# Mutating a minibinder against ATP synthase subunit delta

The target was ATP synthase subunit delta from a Magnetococcales bacterium.

Target sequence: MHSSTLAKRYASALADLAQDRSLLQKIGEDLRGFLSVLAATPEWRALVNNPTISREKQSKVVDVFLAKVETDPLTISFLKLLIQKRRMILIDDVVTAYTRIEEEHSGVITVRVSAPKPLIKAHEERLIKTLSTSTGKEVHLDFELDPELLGGMIVRIGSVMMDYSVRGQLNRLKAQLRG

Starting binder: DSNLSKEERLKKLHPIFKKLNEAESKQMLKDAKEKGGSEEEIKELEKFLKMPMDLLEVFYIIELDWVRAEEAANQ

Backbone model:
Amino acid sequence: MHSSTLAKRYASALADLAQDRSLLQKIGEDLRGFLSVLAATPEWRALVNNPTISREKQSKVVDVFLAKVETDPLTISFLKLLIQKRRMILIDDVVTAYTRIEEEHSGVITVRVSAPKPLIKAHEERLIKTLSTSTGKEVHLDFELDPELLGGMIVRIGSVMMDYSVRGQLNRLKAQLRG
Amino acid sequence: DSNLSKEERLKKLHPIFKKLNEAESKQMLKDAKEKGGSEEEIKELEKFLKMPMDLLEVFYIIELDWVRAEEAANQ
């Protein structure tokens, strides 16, 4: 929980800076490229995540990555910030969170739907059509089965949650009657 | 009502939830105007508030399908 929340904060801050510089996609590509190198080189992953290794040595691993690809200075600064804070262990979660932010700004969005029962293909097509028409974007549905929902559905788009569950709507109706 | 079938309850709840969501949308617009939102910000909010109503209708259709399939399976 703590690491996922912290990773999202790092990703959001980086995305805001990248957006201001029209680099959102480029920074995302840089981050994913760095992860690919770490995945291909387990000894580098171990080195950047080991707190007994000096920050200087960890920074040299980043420099070696930079020598292999054309990397934006913002990505360089960000990776070195993670090294300074001893938070490189978060890099996978940061890149995952950053990629979701990229999707929100592209022509494709991921919409998470929680429902008490599975959707058949016709249901998915109807939801995708409605959501695409409303958002003006191509929609990828990420379905989650939640049997504890007694009725209705919950929709999440990025940080926005729309609660159309029967329980959620009855609770809002009750609150509205109070004023 | 506890004596109603699941389909009957869903059919009775749908117009109530529709009115609830319409009232919530109306209140959100009123609050935005009172906080001094620009006309452009108000227009964007109006466009956004159409999505909840469209989704509510789609979810109603899906829930009807689920209830009817469940009845067929349960005898």

All structures and binding effects here are computed estimates that only experiments could confirm.

## Mutant 1: Leu56 to Ala

When Leu56 to Ala was applied to the starting binder, our first template, predicted binding went down. Leu56, in the binder's second helix, had only grazed the target's Tyr164 and Gln169. The mutant could not be placed reliably on the target, so its contacts offered no explanation, and the template was kept.

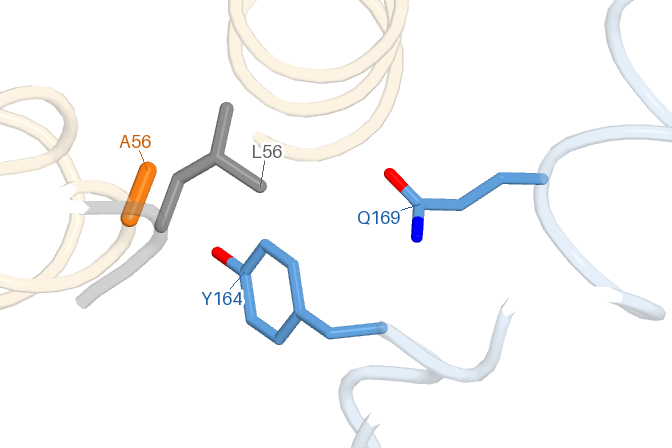
Leu56 to Ala near Tyr164 and Gln169, with the old side chain in gray, the new one in orange and target residues in blue. These views use one predicted model apiece and draw its polar contacts as dashes; only those that persist from model to model count as bonds in the text.

## Mutant 2: Glu63 to Met

Following Glu63 to Met, the binder was predicted to hold the target about as tightly as the template did. Glu63, in the second helix, had hydrogen bonded to the backbone of Gly152 in a target loop, whereas methionine merely brushed that residue. The bond seemed dispensable, or was offset by a new one between the backbone of binder Pro52 and target Tyr164. The template stayed.

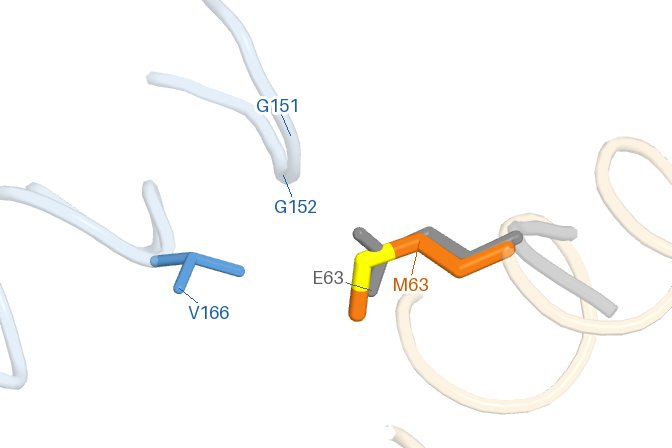
Glu63 to Met beside the target's Gly151, Gly152 and Val166.

## Mutant 3: Phe59 to Val and Glu71 to Ala

Swapping in Phe59 to Val and Glu71 to Ala made a far stronger binder in the predictions. Both lie in the second helix. Phe59 had packed against the target's Leu127, Met153, Val155 and Tyr164, while valine reached only Met153 and Tyr164. Position 71 made no lasting contact either way.

A smaller hydrophobic residue may have let the helix settle better, and binder Glu63 did gain packing against target Gly152. Neither mutation was tested alone, however, and the pair passed together into the new template.

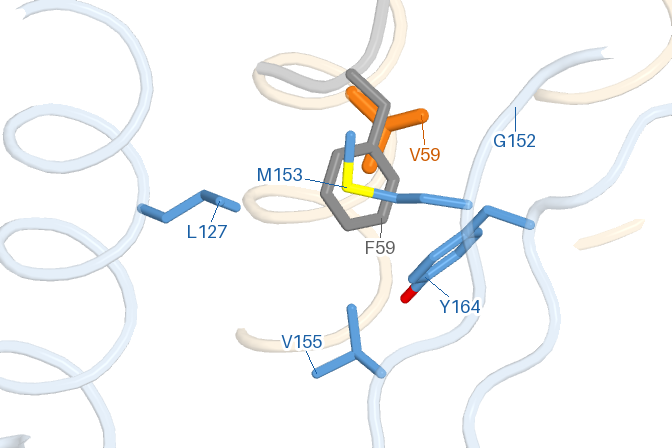
Phe59 to Val among the target's Leu127, Gly152, Met153, Val155 and Tyr164.

## Mutant 4: Leu55 to Tyr and Ile62 to Val

With Leu55 to Tyr and Ile62 to Val applied, predicted binding fell sharply. In the second helix, Leu55 had lain against the target's Leu131, Val155, Met162 and Tyr164, and Ile62 against its His123, Leu127 and Met153. Tyrosine may have crowded one greasy patch while valine underfilled the other, but the mutant's position on the target was too uncertain to tell. Both mutations were dropped.

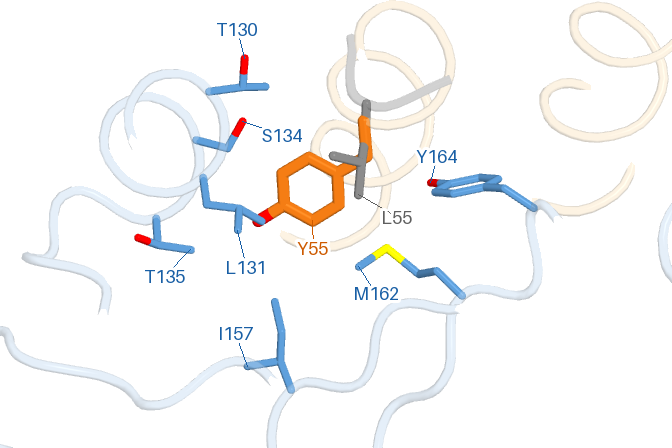
Leu55 to Tyr with the target's Thr130, Leu131, Ser134, Ile157, Met162 and Tyr164.

## Mutant 5: Leu13 to Ile and Asn21 to Arg

After Leu13 to Ile and Asn21 to Arg, both in the first helix, modelled binding was about as tight as the template's. Either residue at position 13 only skimmed the target's Leu170. Asn21 had hydrogen bonded to target Gln169, whereas arginine lay against target Tyr164 and Arg172. The added packing may have balanced the lost bond and the repulsion between two arginines. The template was retained.

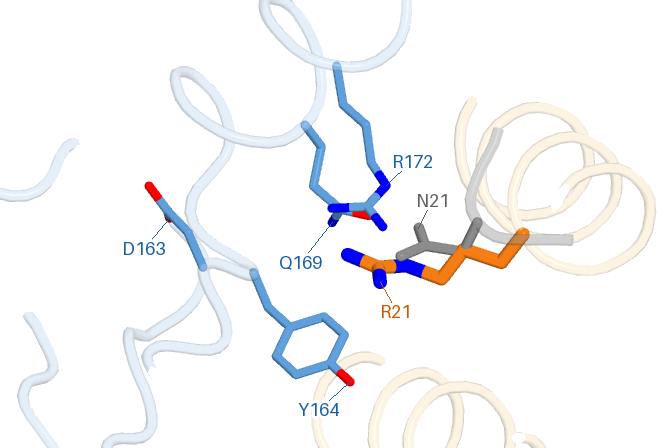
Asn21 to Arg near the target's Asp163, Tyr164, Gln169 and Arg172.

## Mutant 6: Leu56 to Ala

Putting Leu56 to Ala into the current template gave a weaker predicted binder. Both leucine and alanine packed on the target's Tyr164, though a methyl group presumably covered less of the ring. The first helix also changed its contacts: binder Leu20 lost target Gln169, and binder Asn21 switched its hydrogen bond from Gln169 to Arg172. The template kept its leucine.

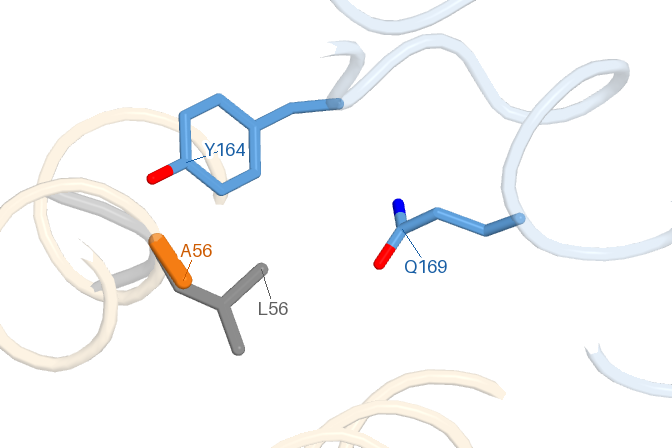
Leu56 to Ala beside the target's Tyr164 and Gln169.

## Mutant 7: Leu13 to Val and Leu56 to Ala

When Leu13 to Val and Leu56 to Ala were applied together, computed binding went down. Val13 gave up leucine's faint contacts with the target's Val166 and Leu170. Ala56 still met target Tyr164, but binder residues 20 and 21 again lost Gln169. Since Ala56 alone had lowered predicted binding, it could account for this result without any harm from Val13. Neither was kept.

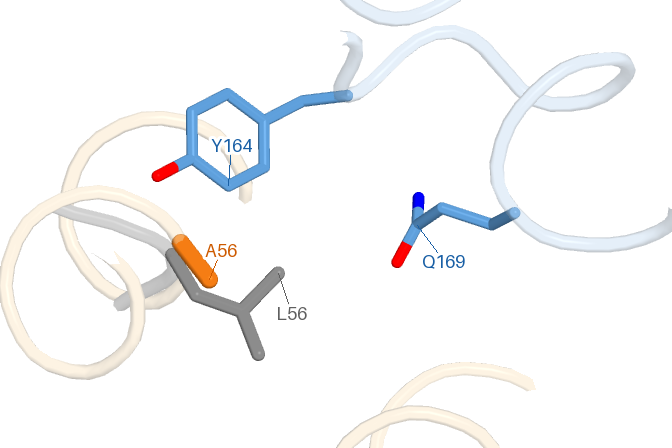
Leu56 to Ala in the double mutant, with the target's Tyr164 and Gln169.

## Mutant 8: Glu24 to Asp and Leu55 to Val

Following Glu24 to Asp and Leu55 to Val, the binder was expected to grip the target less tightly. Each mutation shortened a side chain by one carbon. Asp24, in the first helix, preserved the salt bridge to the target's Arg172 but no longer packed against it. Val55 lost target Leu131 while keeping Val155, Met162 and Tyr164. Reduced reach at either site could explain the decline, and the template stayed.

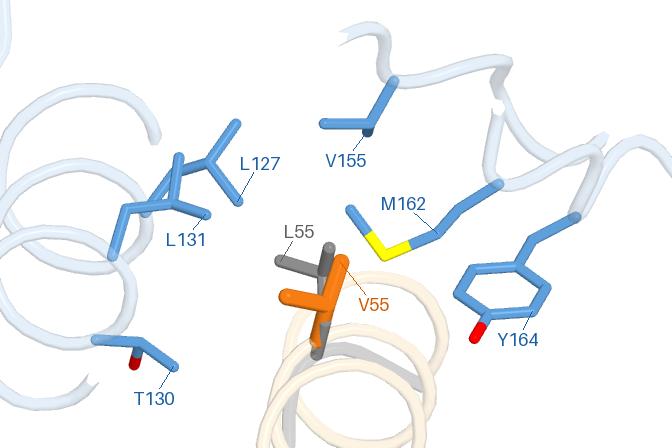
Leu55 to Val among the target's Leu127, Thr130, Leu131, Val155, Met162 and Tyr164.

## Mutant 9: Leu20 to Val and Val58 to Asp

Swapping in Leu20 to Val and Val58 to Asp left the binder stronger, by prediction. In the first helix, Leu20 had packed on the target's Gln169, Arg172 and Leu173. Valine kept Leu173 and added packing and a backbone hydrogen bond with Gln176.

In the second helix, Val58 had rested on the target's Arg126, Leu127 and Thr130. Aspartate lost Leu127 but formed a salt bridge with Arg126 and a hydrogen bond with Thr130, plausibly a better match for these polar neighbours. The credit could not be divided, and both mutations entered the template.

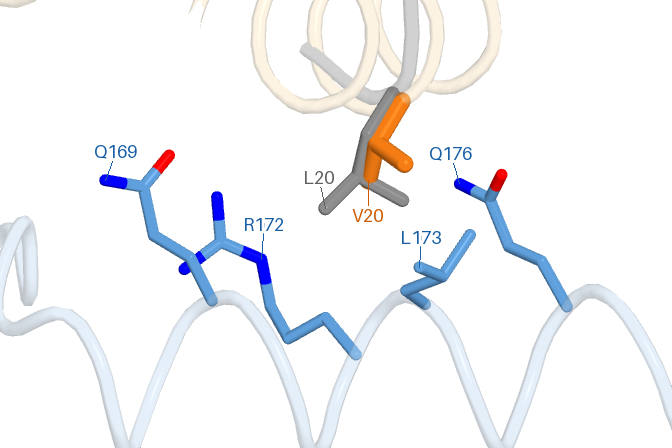
Leu20 to Val facing the target's Gln169, Arg172, Leu173 and Gln176.

## Mutant 10: Pro52 to Arg

With Pro52 to Arg applied, predicted binding went up. This second-helix position kept its backbone hydrogen bond to the target's Tyr164, and arginine added packing on Met162 in a target strand. Binder Phe48 and Leu55 also gained contacts with target Val160 and Met162, respectively. Arginine's long stem can act as a hydrophobic surface, and the extra packing apparently outweighed its like charge near target Arg172. This mutant became the template.

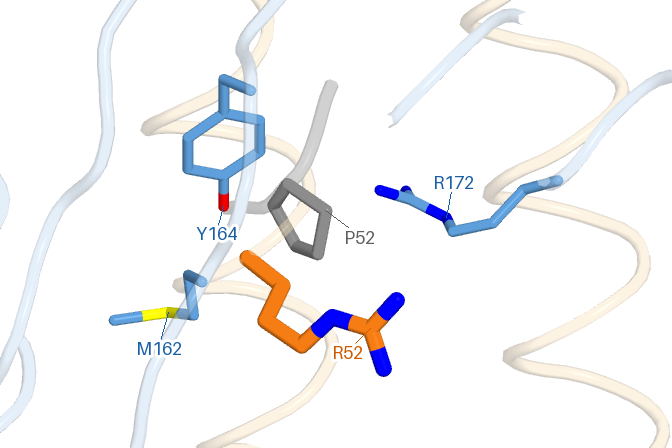
Pro52 to Arg near the target's Met162, Tyr164 and Arg172.

## Mutant 11: Val20 to Ala

After Val20 to Ala, the binder was predicted to bind about as tightly as the template. Valine had been touching the target's Arg172, Leu173 and Gln176, and alanine retained only Leu173. The hydrogen bond to Gln176 disappeared, as did those from binder Asn21 to Gln169 and Arg172, which suggested that these bonds contributed little. Val20 remained in the template.

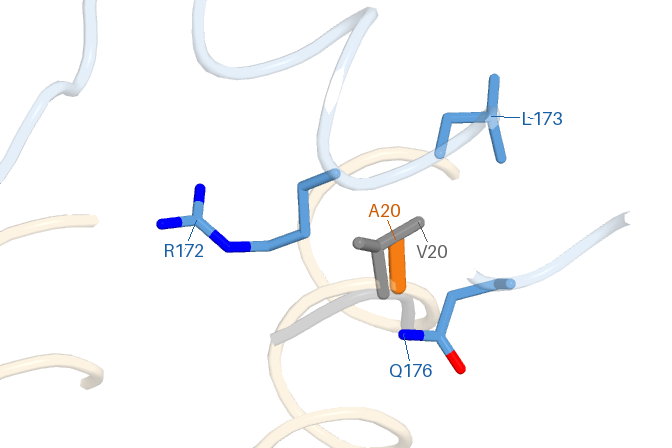
Val20 to Ala facing the target's Arg172, Leu173 and Gln176.

## Mutant 12: Glu70 to Gln

Substituting Glu70 to Gln left an equally good binder in the model. Glu70, near the end of the second helix, had formed a salt bridge with Lys117 in a target loop, and neutral glutamine hardly reached the lysine. Ion pairs at an interface's edge often add little because water competes for both partners, which may have applied here. The template was unchanged.

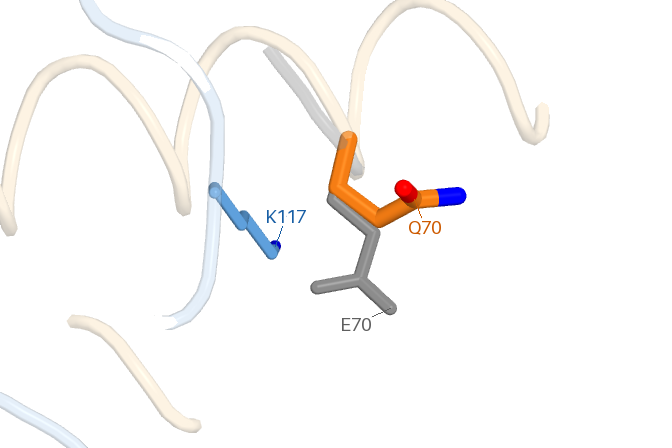
Glu70 to Gln beside the target's Lys117.

## Mutant 13: Glu24 to Lys and Asp58 to Glu

When Glu24 to Lys and Asp58 to Glu were applied, expected binding dropped. Lys24 reversed the charge facing the target's Arg172, leaving no salt bridge or other stable contact. The longer Glu58 still paired with target Arg126 but only packed on Thr130, where aspartate had hydrogen bonded. Either loss could have mattered, and both mutations were discarded.

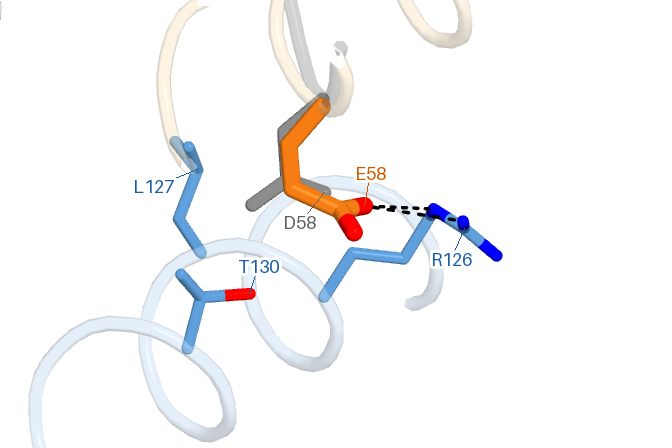
Asp58 to Glu near the target's Arg126, Leu127 and Thr130.

## Mutant 14: Glu24 to Met and Leu55 to Asn

Following Glu24 to Met and Leu55 to Asn, the binder was predicted to bind far less tightly. Met24 lay against the target's Arg172 but could not form a salt bridge. Asn55 kept only target Tyr164, giving up Thr130, Leu131 and Met162. A polar amide is a poor match for such a hydrophobic patch and was a likely cause, although its effect was not isolated. The template stayed.

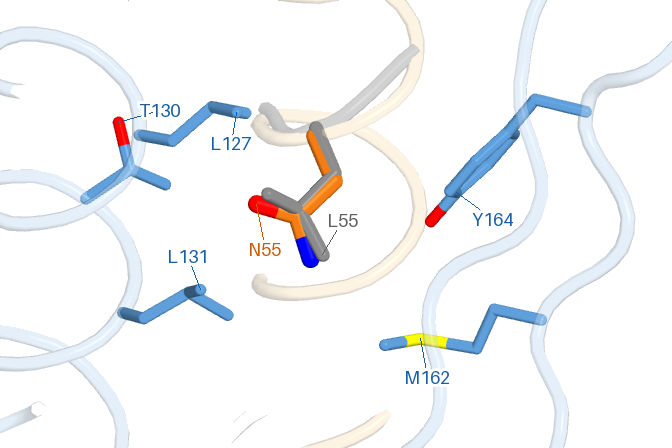
Leu55 to Asn among the target's Leu127, Thr130, Leu131, Met162 and Tyr164.

## Mutant 15: Val20 to Ile and Glu41 to Ala

Swapping in Val20 to Ile and Glu41 to Ala left predicted strength about the same. Isoleucine packed on the target's Leu173 and Gln176, without valine's Arg172 contact or backbone hydrogen bond. Position 41, in the second helix, had no regular target partner before or after. As with alanine, position 20 seemed tolerant of a change in size. Neither mutation was carried forward.

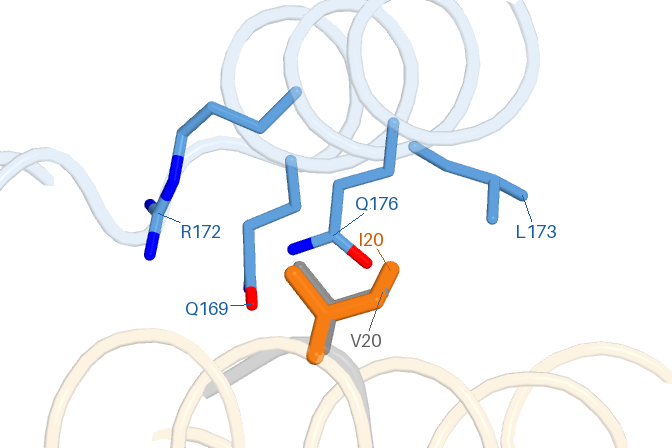
Val20 to Ile facing the target's Gln169, Arg172, Leu173 and Gln176.

## Mutant 16: Glu41 to Ala and Asp58 to Gly

With Glu41 to Ala and Asp58 to Gly applied, modelled binding went down. Ala41 again stayed clear of the target, so position 58 was the likelier cause. Glycine only grazed the target's Arg126, losing both that salt bridge and the hydrogen bond to Thr130, and it also tends to destabilize helices. The template was kept.

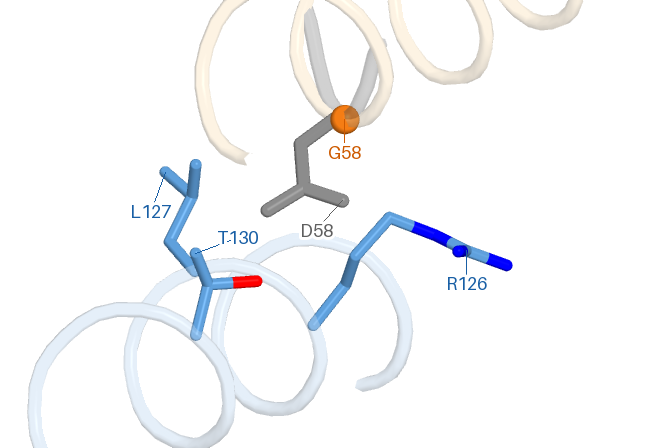
Asp58 to Gly near the target's Arg126, Leu127 and Thr130.

## Mutant 17: Asp65 to Tyr

After Asp65 to Tyr, computed binding was about as tight as the template's. Asp65, in the second helix, had touched and hydrogen bonded to the target's His123. Tyrosine lost the bond but packed on both His123 and Ile120, while binder Ile62 gained target Leu119. The exchange of polar contact for packing appeared roughly even, and Asp65 was retained.

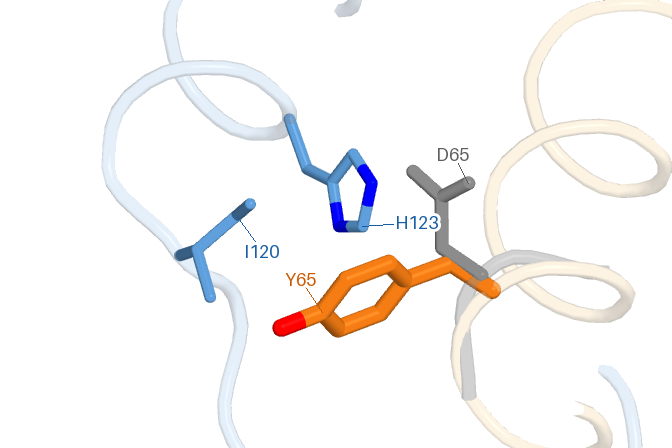
Asp65 to Tyr beside the target's Ile120 and His123.

## The resulting design

The best design was mutant 10, carrying Leu20 to Val, Pro52 to Arg, Val58 to Asp, Phe59 to Val and Glu71 to Ala. Its interface was modelled with confidence, and it was predicted to bind far better than the starting binder.

Final binder: DSNLSKEERLKKLHPIFKKVNEAESKQMLKDAKEKGGSEEEIKELEKFLKMRMDLLEDVYIIELDWVRAEAAANQ

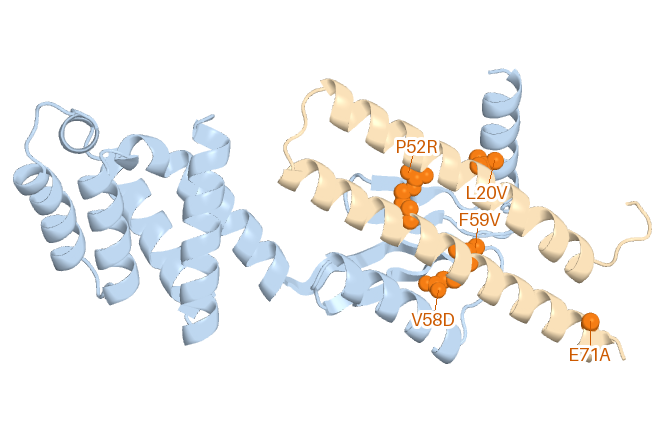
The final complex, with the target in pale blue, the binder in pale orange and side chains that differ from the start as orange spheres.

## What this target wants from a binder

The predictions favored a hydrophobic face on the binder's second helix, with side chains of well-matched size: Leu55 against the target's Leu131, Met162 and Tyr164, Leu56 on Tyr164, Val59 on Met153 and Tyr164, and Ile62 on Leu127 and Met153. Arg52 extended this packing over target Met162. Binder Ile16, Phe17, Met51 and Trp66 also lined the interface but were never varied.

Around that core, the models favored acids opposite the target's arginines, with Asp58 at Arg126 and Thr130, and Glu24 at Arg172, although this evidence came from double mutants. Binder position 20 accepted alanine, valine or isoleucine, and positions 63, 65 and 70 each gave up a polar contact at little predicted cost.

The predictions argued against alanine at binder position 56 and, from paired mutations, against a shorter, bulkier or polar residue at 55, glycine at 58 and loss of the acid at 24. Overall, they favored fit and matched chemistry over simply adding contacts.